# Binder Edits at the N-Terminal Strand of an Oxidized Purine Nucleoside Triphosphate Hydrolase

## The chemical problem of the site

The target was the oxidized purine nucleoside triphosphate hydrolase, an enzyme that clears oxidized nucleotides from the cell's nucleotide pool. The site centered on its strand S2 to I6, and it posed a mixed problem. The strand's backbone could pair with a strand from a binder, but K4, K5 and neighboring K43 brought positive charge, while M1, P46, M84 and W166 offered scattered apolar and aromatic surface. A binder therefore had to satisfy backbone, charge and greasy patches at once.

Target sequence: MSTKKILTLVFLFSTDAAGKRLVLLGMKKRGFGVGLWNGFGGKVEPGETIEQGARREVEEESGVHVETLHPAGVLWFEFGTDPMGLECHVFTANAHEGTVVETEEMRPQWWDAEALPFDSMWPDDILWWDHILKRQQFAAAFWFAADQKQILRQAVNAVDVLPTHWHLALKGWA

The starting design was a 65-residue minibinder that laid its own strand 2 against the target strand. The backbones of binder Y48 and E50 hydrogen-bonded to those of target K4 and S2, while binder D41 and D45 formed salt bridges with the target's lysines.

Starting design: MLGFKSYEDLMDYLEDYYRENLKDYDDEEIDKLELPFYYKDEDGDAVYVEVTNKEIKEIIEEYLQ

Predicted complex (target, then binder):
Amino acid sequence: MSTKKILTLVFLFSTDAAGKRLVLLGMKKRGFGVGLWNGFGGKVEPGETIEQGARREVEEESGVHVETLHPAGVLWFEFGTDPMGLECHVFTANAHEGTVVETEEMRPQWWDAEALPFDSMWPDDILWWDHILKRQQFAAAFWFAADQKQILRQAVNAVDVLPTHWHLALKGWA
Amino acid sequence: MLGFKSYEDLMDYLEDYYRENLKDYDDEEIDKLELPFYYKDEDGDAVYVEVTNKEIKEIIEEYLQ
Repeated sequence: MSTKKILTLVFLFSTDAAGKRLVLLGMKKRGFGVGLWNGFGGKVEPGETIEQGARREVEEESGVHVETLHPAGVLWFEFGTDPMGLECHVFTANAHEGTVVETEEMRPQWWDAEALPFDSMWPDDILWWDHILKRQQFAAAFWFAADQKQILRQAVNAVDVLPTHWHLALKGWA
Repeated sequence: MLGFKSYEDLMDYLEDYYRENLKDYDDEEIDKLELPFYYKDEDGDAVYVEVTNKEIKEIIEEYLQ
């Protein structure tokens, strides 16, 4: 019996006046991942679609609405000996409505998309960020130690089609 | 998708499902279709469960030993 929580992660892009590509990250102010920069997202609730959850969490955490989401990747995470997985659906967005604001969850900041603060992000992000920059869909899995810092096992692949039930597809890779 | 307020409630449902649909069939006779469920954990978070008929049969038969 496979158990998981389903999460969303949205990277909102913009372009400055000089043509530099920017991405919106938030400093997590509390809870899981506190003290790290990340995209915006959270847990998908029963009764909403994954994209509905992604839009809801972006608005709750940053104050802005993103209408058009581009599916970019699927991540699988396990920690220590806990068999519970996290299935994270990664999206990009290129437009938003409203003004970015700081919330109780996140302190947002625009970053150069080619110069991210990887030392202050989850350790896996550097391993798949190039796929985001190349607009190349990817599927990945990371088995962390219980300390949430050391990656014990990893798989990262560019894909033409994002898998459904990514955790089950990974069984063929072991 | 069926939702349950606890793991115990999910297991009660799966026991009944097993008795009605799986008990009298061998593993080769039952559909391999995954059945998505969820239950609420102690923090109120949805835990999504993906399980096949074969897995349900195995789990419930071990549980009833």

Structures and outcomes alike were computed, not measured: each verdict below reflects how a structure prediction model scored the variant's interface. In what follows, "the parent" is the best design so far.

## P36E with E50Q

The modeled complex suggested that P36E, on strand 1, and E50Q, on strand 2, together tightened binding to the target by a large margin over the parent. P36 had made no steady contact; E36 lightly touched target W166. E50 had formed a salt bridge with K4 and a hydrogen bond to H165. Q50 lost both but kept its backbone pairing with S2 and rested against W166. An uncharged amide may suit that aromatic neighbor better than a carboxylate, though the two edits were not separated. Both were carried forward.

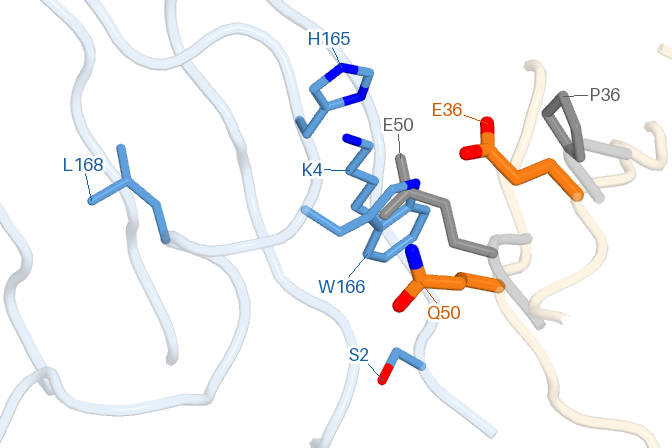
Close-up of P36E and E50Q, with the old side chains gray, the new ones orange and target residues including S2, K4, H165 and W166 blue. Throughout, dashed lines are the polar contacts of just the one model drawn; some don't hold up in repeat predictions, and the text doesn't count them.

## Y48L with V49K

Following Y48L and V49K, neighboring edits on strand 2, the binder was predicted to bind the target far more weakly, and the parent was kept. In the parent, Y48 paired with the backbone of K4 and lay against K4 and I6, while V49 covered M1. The mutant's placement was too uncertain for its contacts to be read. A plausible reason is that K49 put a charge where an apolar side chain had met M1.

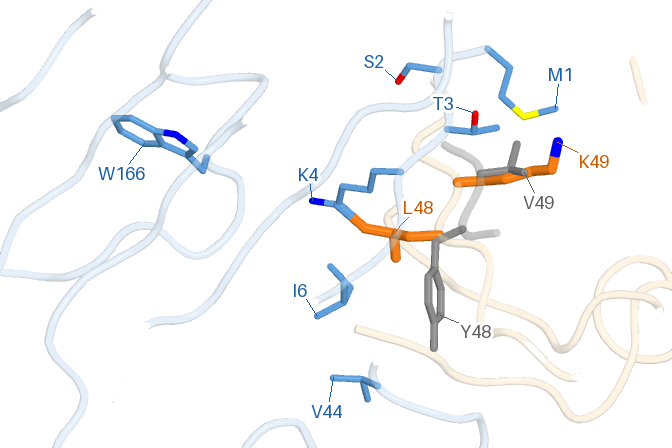
Close-up of Y48L and V49K, with target residues including M1, K4, I6 and V44.

## V49A with I59V

Applied to the parent, V49A on strand 2 and I59V on helix 2 were predicted to be detrimental to binding the target, and neither was kept. Both positions still met M1, but with smaller side chains, which probably left less apolar surface buried there. Elsewhere, K40 no longer met P46, Q50 left W166, and E55 lost its side-chain hydrogen bond to the backbone of M1. A new hydrogen bond from Y48 to the backbone of V44 did not make up the difference.

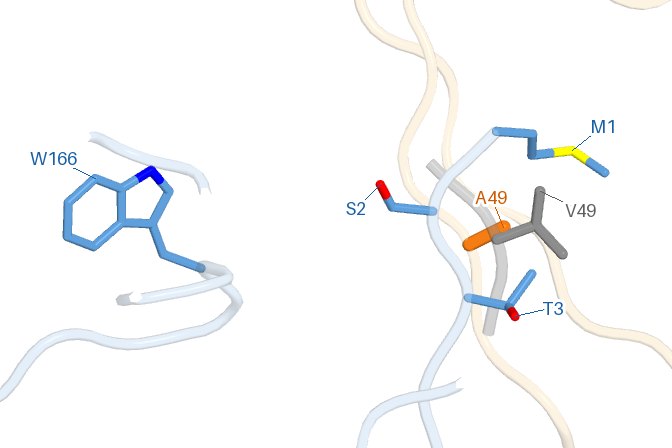
Close-up of V49A, with target residues M1, S2, T3 and W166.

## A46P with I59V

Within the parent, the A46P and I59V changes decreased its predicted affinity for the target, so the design stayed as it was. P46 of the binder still sat against P46 of the target, but V59 made only slight contact with M1, where I59 had been well packed. Again the contacts of K40 with P46, Q50 with W166 and E55 with M1 disappeared. K40 gained a salt bridge with E45 instead. The shorter V59 may have contributed, but the pair does not show which edit mattered more.

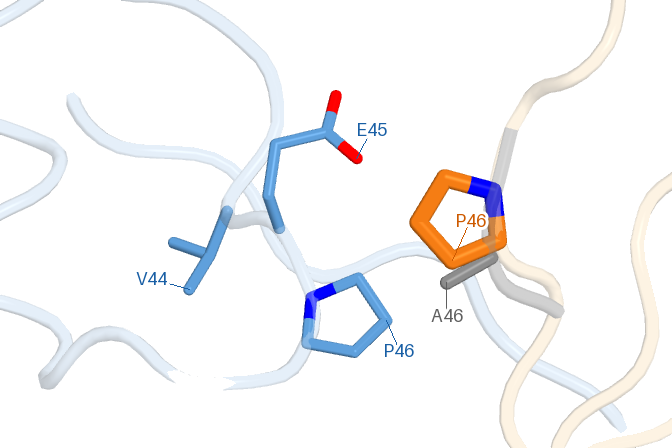
Close-up of A46P, with target residues V44, E45 and P46.

## Q50E with V51I

The modeled complex suggested that Q50E and V51I, both on strand 2, loosened binding to the target relative to the parent, which was retained. E50 kept the backbone pairing with S2 but exchanged the W166 contact for a hydrogen bond to H167. I51 met M1 much as V51 had. The loss of the contact with W166 is the likelier cause, although V51I was not tested apart from it.

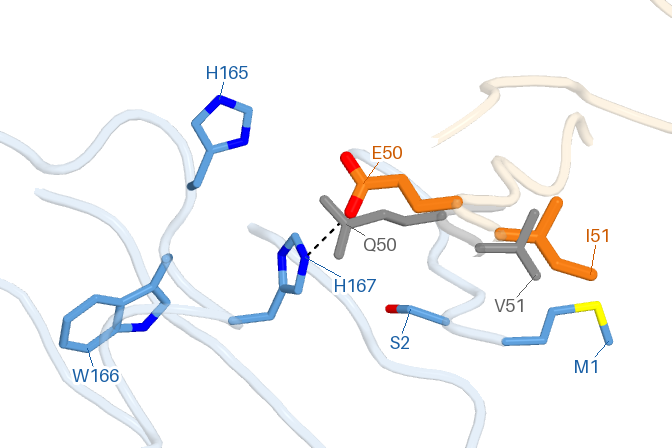
Close-up of Q50E and V51I, with target residues M1, S2, H165, W166 and H167.

## Y7W with D45I

Following Y7W on helix 1 and D45I on strand 2, the binder was predicted to bind the target more weakly, and the parent stood. Y7 had only grazed M1, and W7 found no steady contact. D45 had formed salt bridges with K5 and K43; I45 still lay against both lysines but could not answer their charge. That lost attraction is a reasonable explanation for the result.

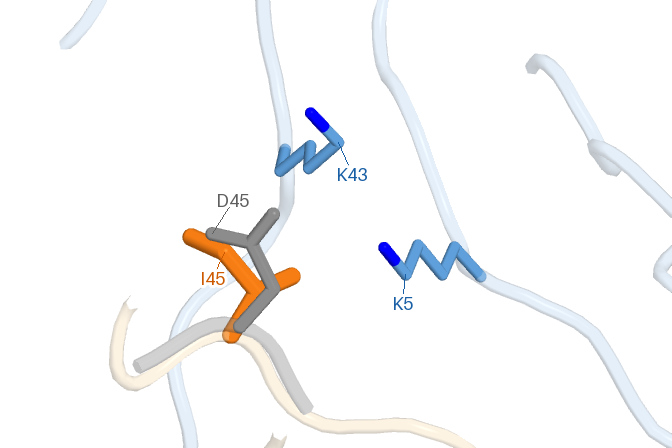
Close-up of D45I, with target residues K5 and K43.

## A46G with Y48I

Applied to the parent, A46G and Y48I on strand 2 were predicted to be strongly detrimental to binding the target, and both were dropped. G46, without a side chain, only brushed K4, K5 and P46, whereas A46 had packed against P46. I48 kept the backbone pairing with K4 and its contacts with K4 and I6, yet Q50 lost W166. Removing the aromatic ring at 48 may have hurt, but the listed contacts do not settle how much each edit cost.

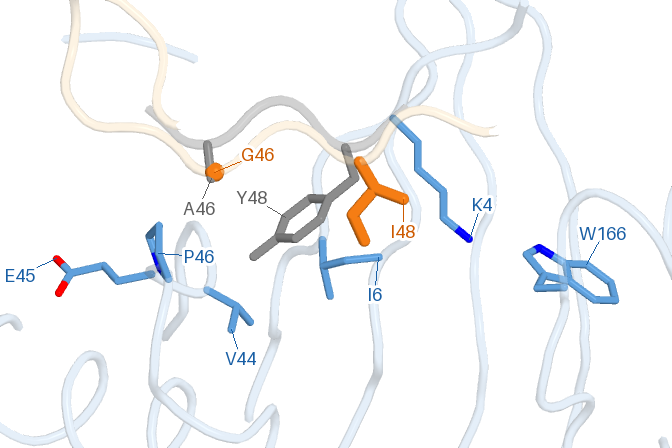
Close-up of A46G and Y48I, with target residues including K4, I6, P46 and W166.

## E36Y with V47R

Within the parent, the E36Y and V47R changes sharply decreased its predicted affinity for the target, and it went forward unaltered. Y36 touched W166 as lightly as E36 had. V47 had packed against T3 and M84; R47 still reached both but brought its positive charge close to K5. That repulsion probably contributed. The backbone pairing between Q50 and S2 was also lost.

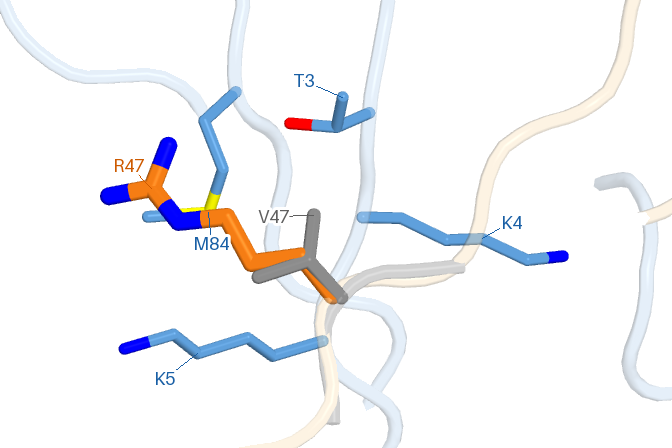
Close-up of V47R, with target residues T3, K4, K5 and M84.

## E36K with E55Q

The modeled complex suggested that E36K on strand 1 and E55Q on helix 2 loosened binding to the target compared with the parent, which was kept. K36, like E36, made only a faint contact with W166. The clearer change was at 55, where E55's hydrogen bond to the backbone of M1 vanished and Q55 held nothing steadily. Replacing an acid with a lysine near a lysine-rich strand may also have been unfavorable.

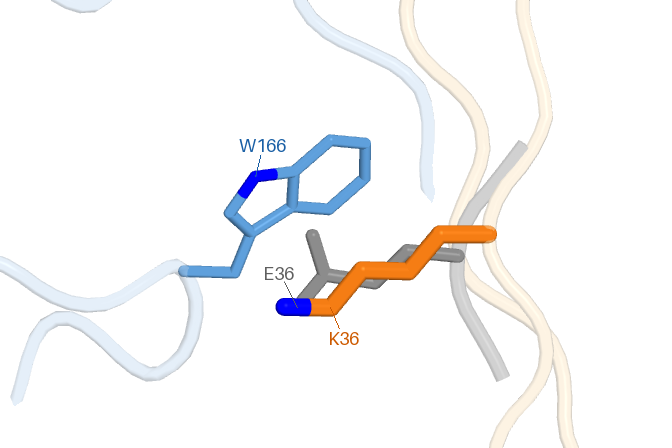
Close-up of E36K, with target residue W166.

## A46V with Q50Y

Following A46V and Q50Y on strand 2, the binder was predicted to bind the target more weakly, and neither edit was adopted. V46 still packed against P46. Y50 kept the backbone pairing with S2 but met K4, H165 and H167 in place of W166, and K40 lost P46. The larger side chains may have disturbed a fitted arrangement, but the contacts do not say which was responsible.

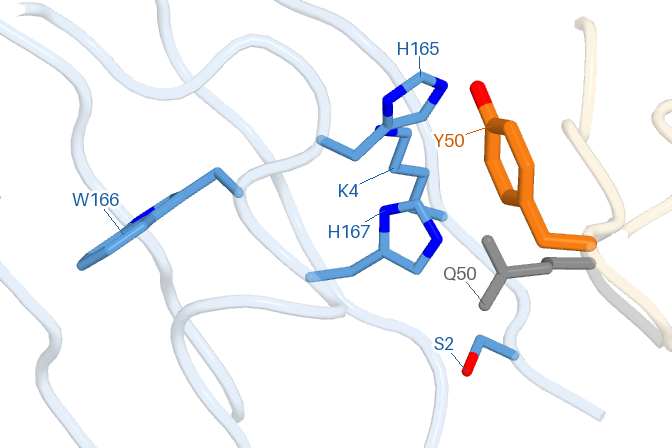
Close-up of Q50Y, with target residues S2, K4, H165, W166 and H167.

## D45S with E55L

Applied to the parent, D45S on strand 2 and E55L on helix 2 were predicted to be severely detrimental to binding the target, and the parent remained. S45 barely reached K5 and K43 and lost both salt bridges, while L55 could not replace E55's hydrogen bond to the backbone of M1. V49 and V51 also lost M1. A new salt bridge between E36 and K4 did not compensate. Losing two acids beside a positively charged strand is a likely cause.

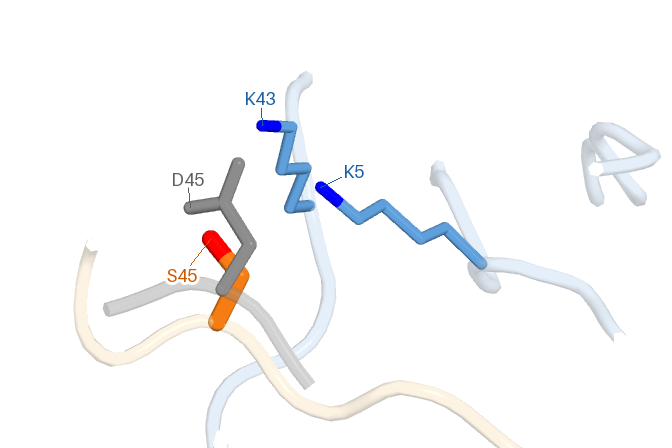
Close-up of D45S, with target residues K5 and K43.

## D41Y with Y48V

Within the parent, the D41Y and Y48V changes greatly decreased its predicted affinity for the target, and both were set aside. D41, on strand 1, had formed a salt bridge with K5, and Y48 had lain against K4 and I6. No reliable placement emerged for the mutant, so its new contacts cannot be described. Tyrosine's lack of negative charge at 41 may be part of the reason.

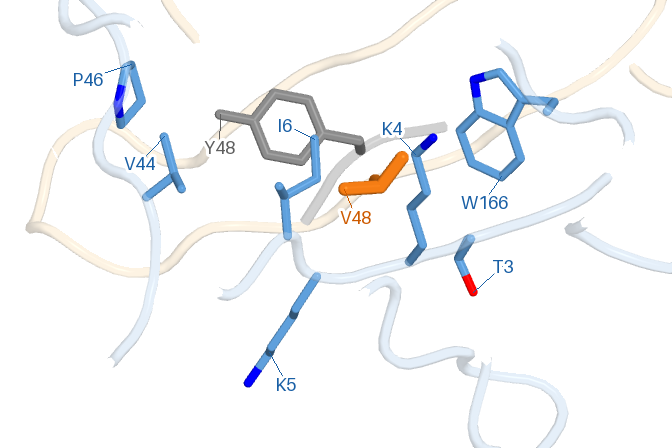
Close-up of Y48V, with the variant laid onto the earlier design's pose and target residues including K4, I6, V44 and W166.

## Y38F with V49F

The modeled complex suggested that Y38F on strand 1 and V49F on strand 2 loosened binding to the target substantially relative to the parent, which was retained. F38 still packed against P46, and F49 met T3 as well as M1. Q50 exchanged W166 for a hydrogen bond to H165, and E55 lost the backbone of M1. The edited positions kept their own contacts, so these do not explain so large a drop.

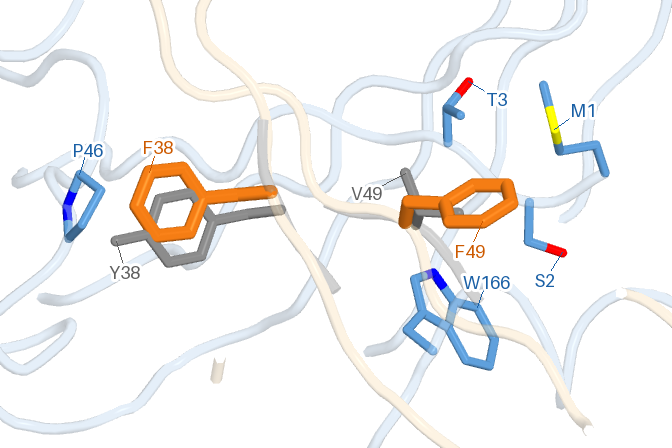
Close-up of Y38F and V49F, with target residues M1, S2, T3, P46 and W166.

## Y38W with V49L

Following Y38W and V49L, the binder was predicted to bind the target more weakly, and the parent was left unchanged. W38 still met P46 and L49 still met M1. The one recorded loss was E55's hydrogen bond to the backbone of M1, which may account for part of the result.

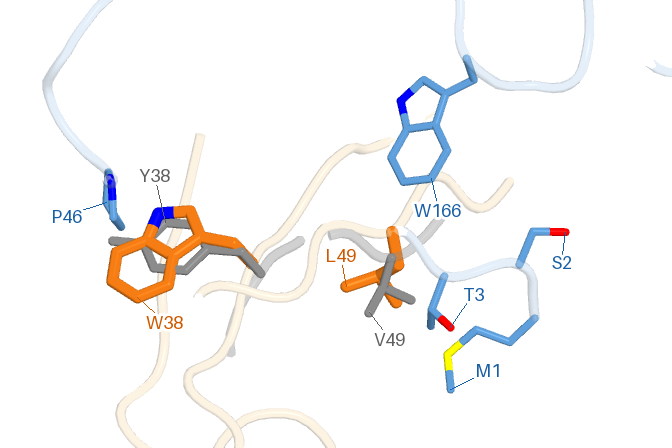
Close-up of Y38W and V49L, with target residues M1, S2, T3, P46 and W166.

## Y25V with K40W

Applied to the parent, Y25V in a loop and K40W on strand 1 were predicted to be beneficial for binding the target, and both were carried forward. Residue 25 made no steady target contact before or after. K40 had packed against P46, and W40 did so with a broad aromatic surface, which generally suits proline. Y48 also regained its hydrogen bond to the backbone of V44. K40W is the more obvious contributor, but Y25V was not tested alone.

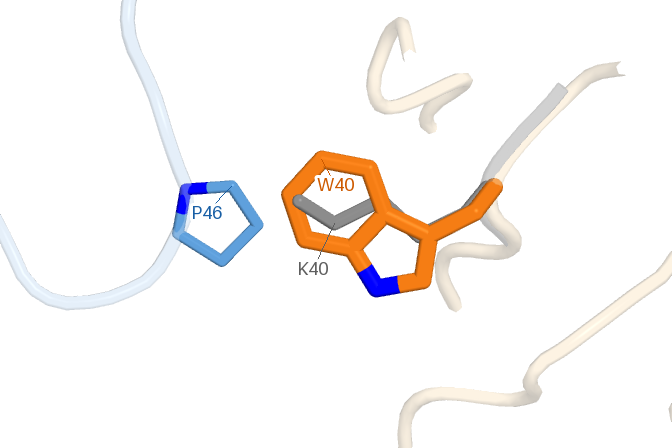
Close-up of K40W, with target residue P46.

## L14F with Y63R

Within the parent, the L14F change on helix 1 and Y63R on helix 2 increased its predicted affinity for the target, and both were adopted. L14 had made no steady contact, whereas F14 packed against M1, adding apolar contact there. Residue 63 touched nothing steadily in either form, so any effect of Y63R is not visible in the contacts.

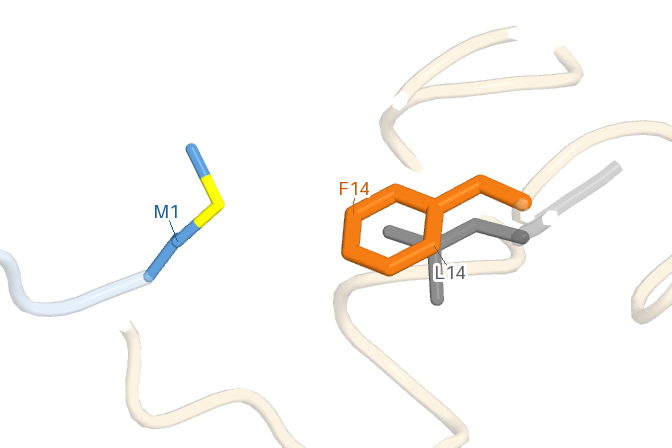
Close-up of L14F, with target residue M1.

## The final design

This last mutant was the overall best, predicted to bind far more strongly than the starting design. It carried P36E, E50Q, Y25V, K40W, L14F and Y63R, and its interface was modeled with confidence.

Final design: MLGFKSYEDLMDYFEDYYRENLKDVDDEEIDKLELEFYYWDEDGDAVYVQVTNKEIKEIIEERLQ

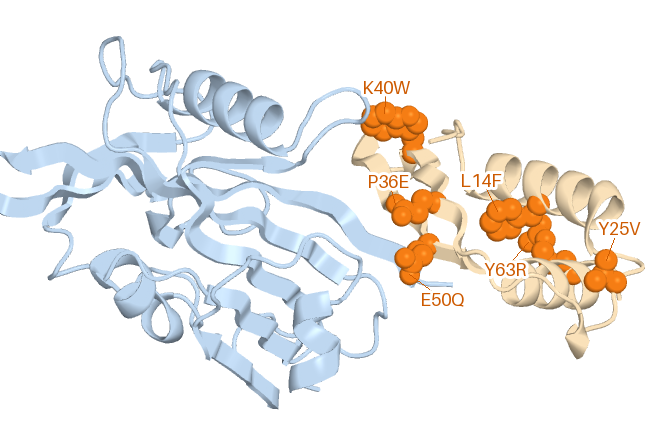
The whole final complex, with the target pale blue, the binder pale orange and the side chains that differ from the start shown as orange spheres.

## What this target wants from a binder

The predictions favor a binder strand paired with the target's S2 to I6 strand, with the backbones of residues 48 and 50 bonding to K4 and S2. Y48 looks worth keeping: leucine, isoleucine and valine each accompanied a large predicted loss, though always beside another edit. At 50, glutamine next to W166 fared better than glutamate or tyrosine, again in paired tests.

Acids suit the lysines. D45 faced K5 and K43, D41 faced K5, and every replacement tried at either position came with weaker predicted binding. An arginine at 47, close to K5, is best avoided. E55 deserves its place for its hydrogen bond to the backbone of M1.

M1 calls for apolar side chains that fit: V49, V51, I59 and F14 in the final design. Both smaller and larger replacements at 49 fared worse, so more bulk is not automatically better. P46 favors Y38, W40 and the small A46. Because every mutant combined two edits, these preferences are best treated as hypotheses to test one edit at a time.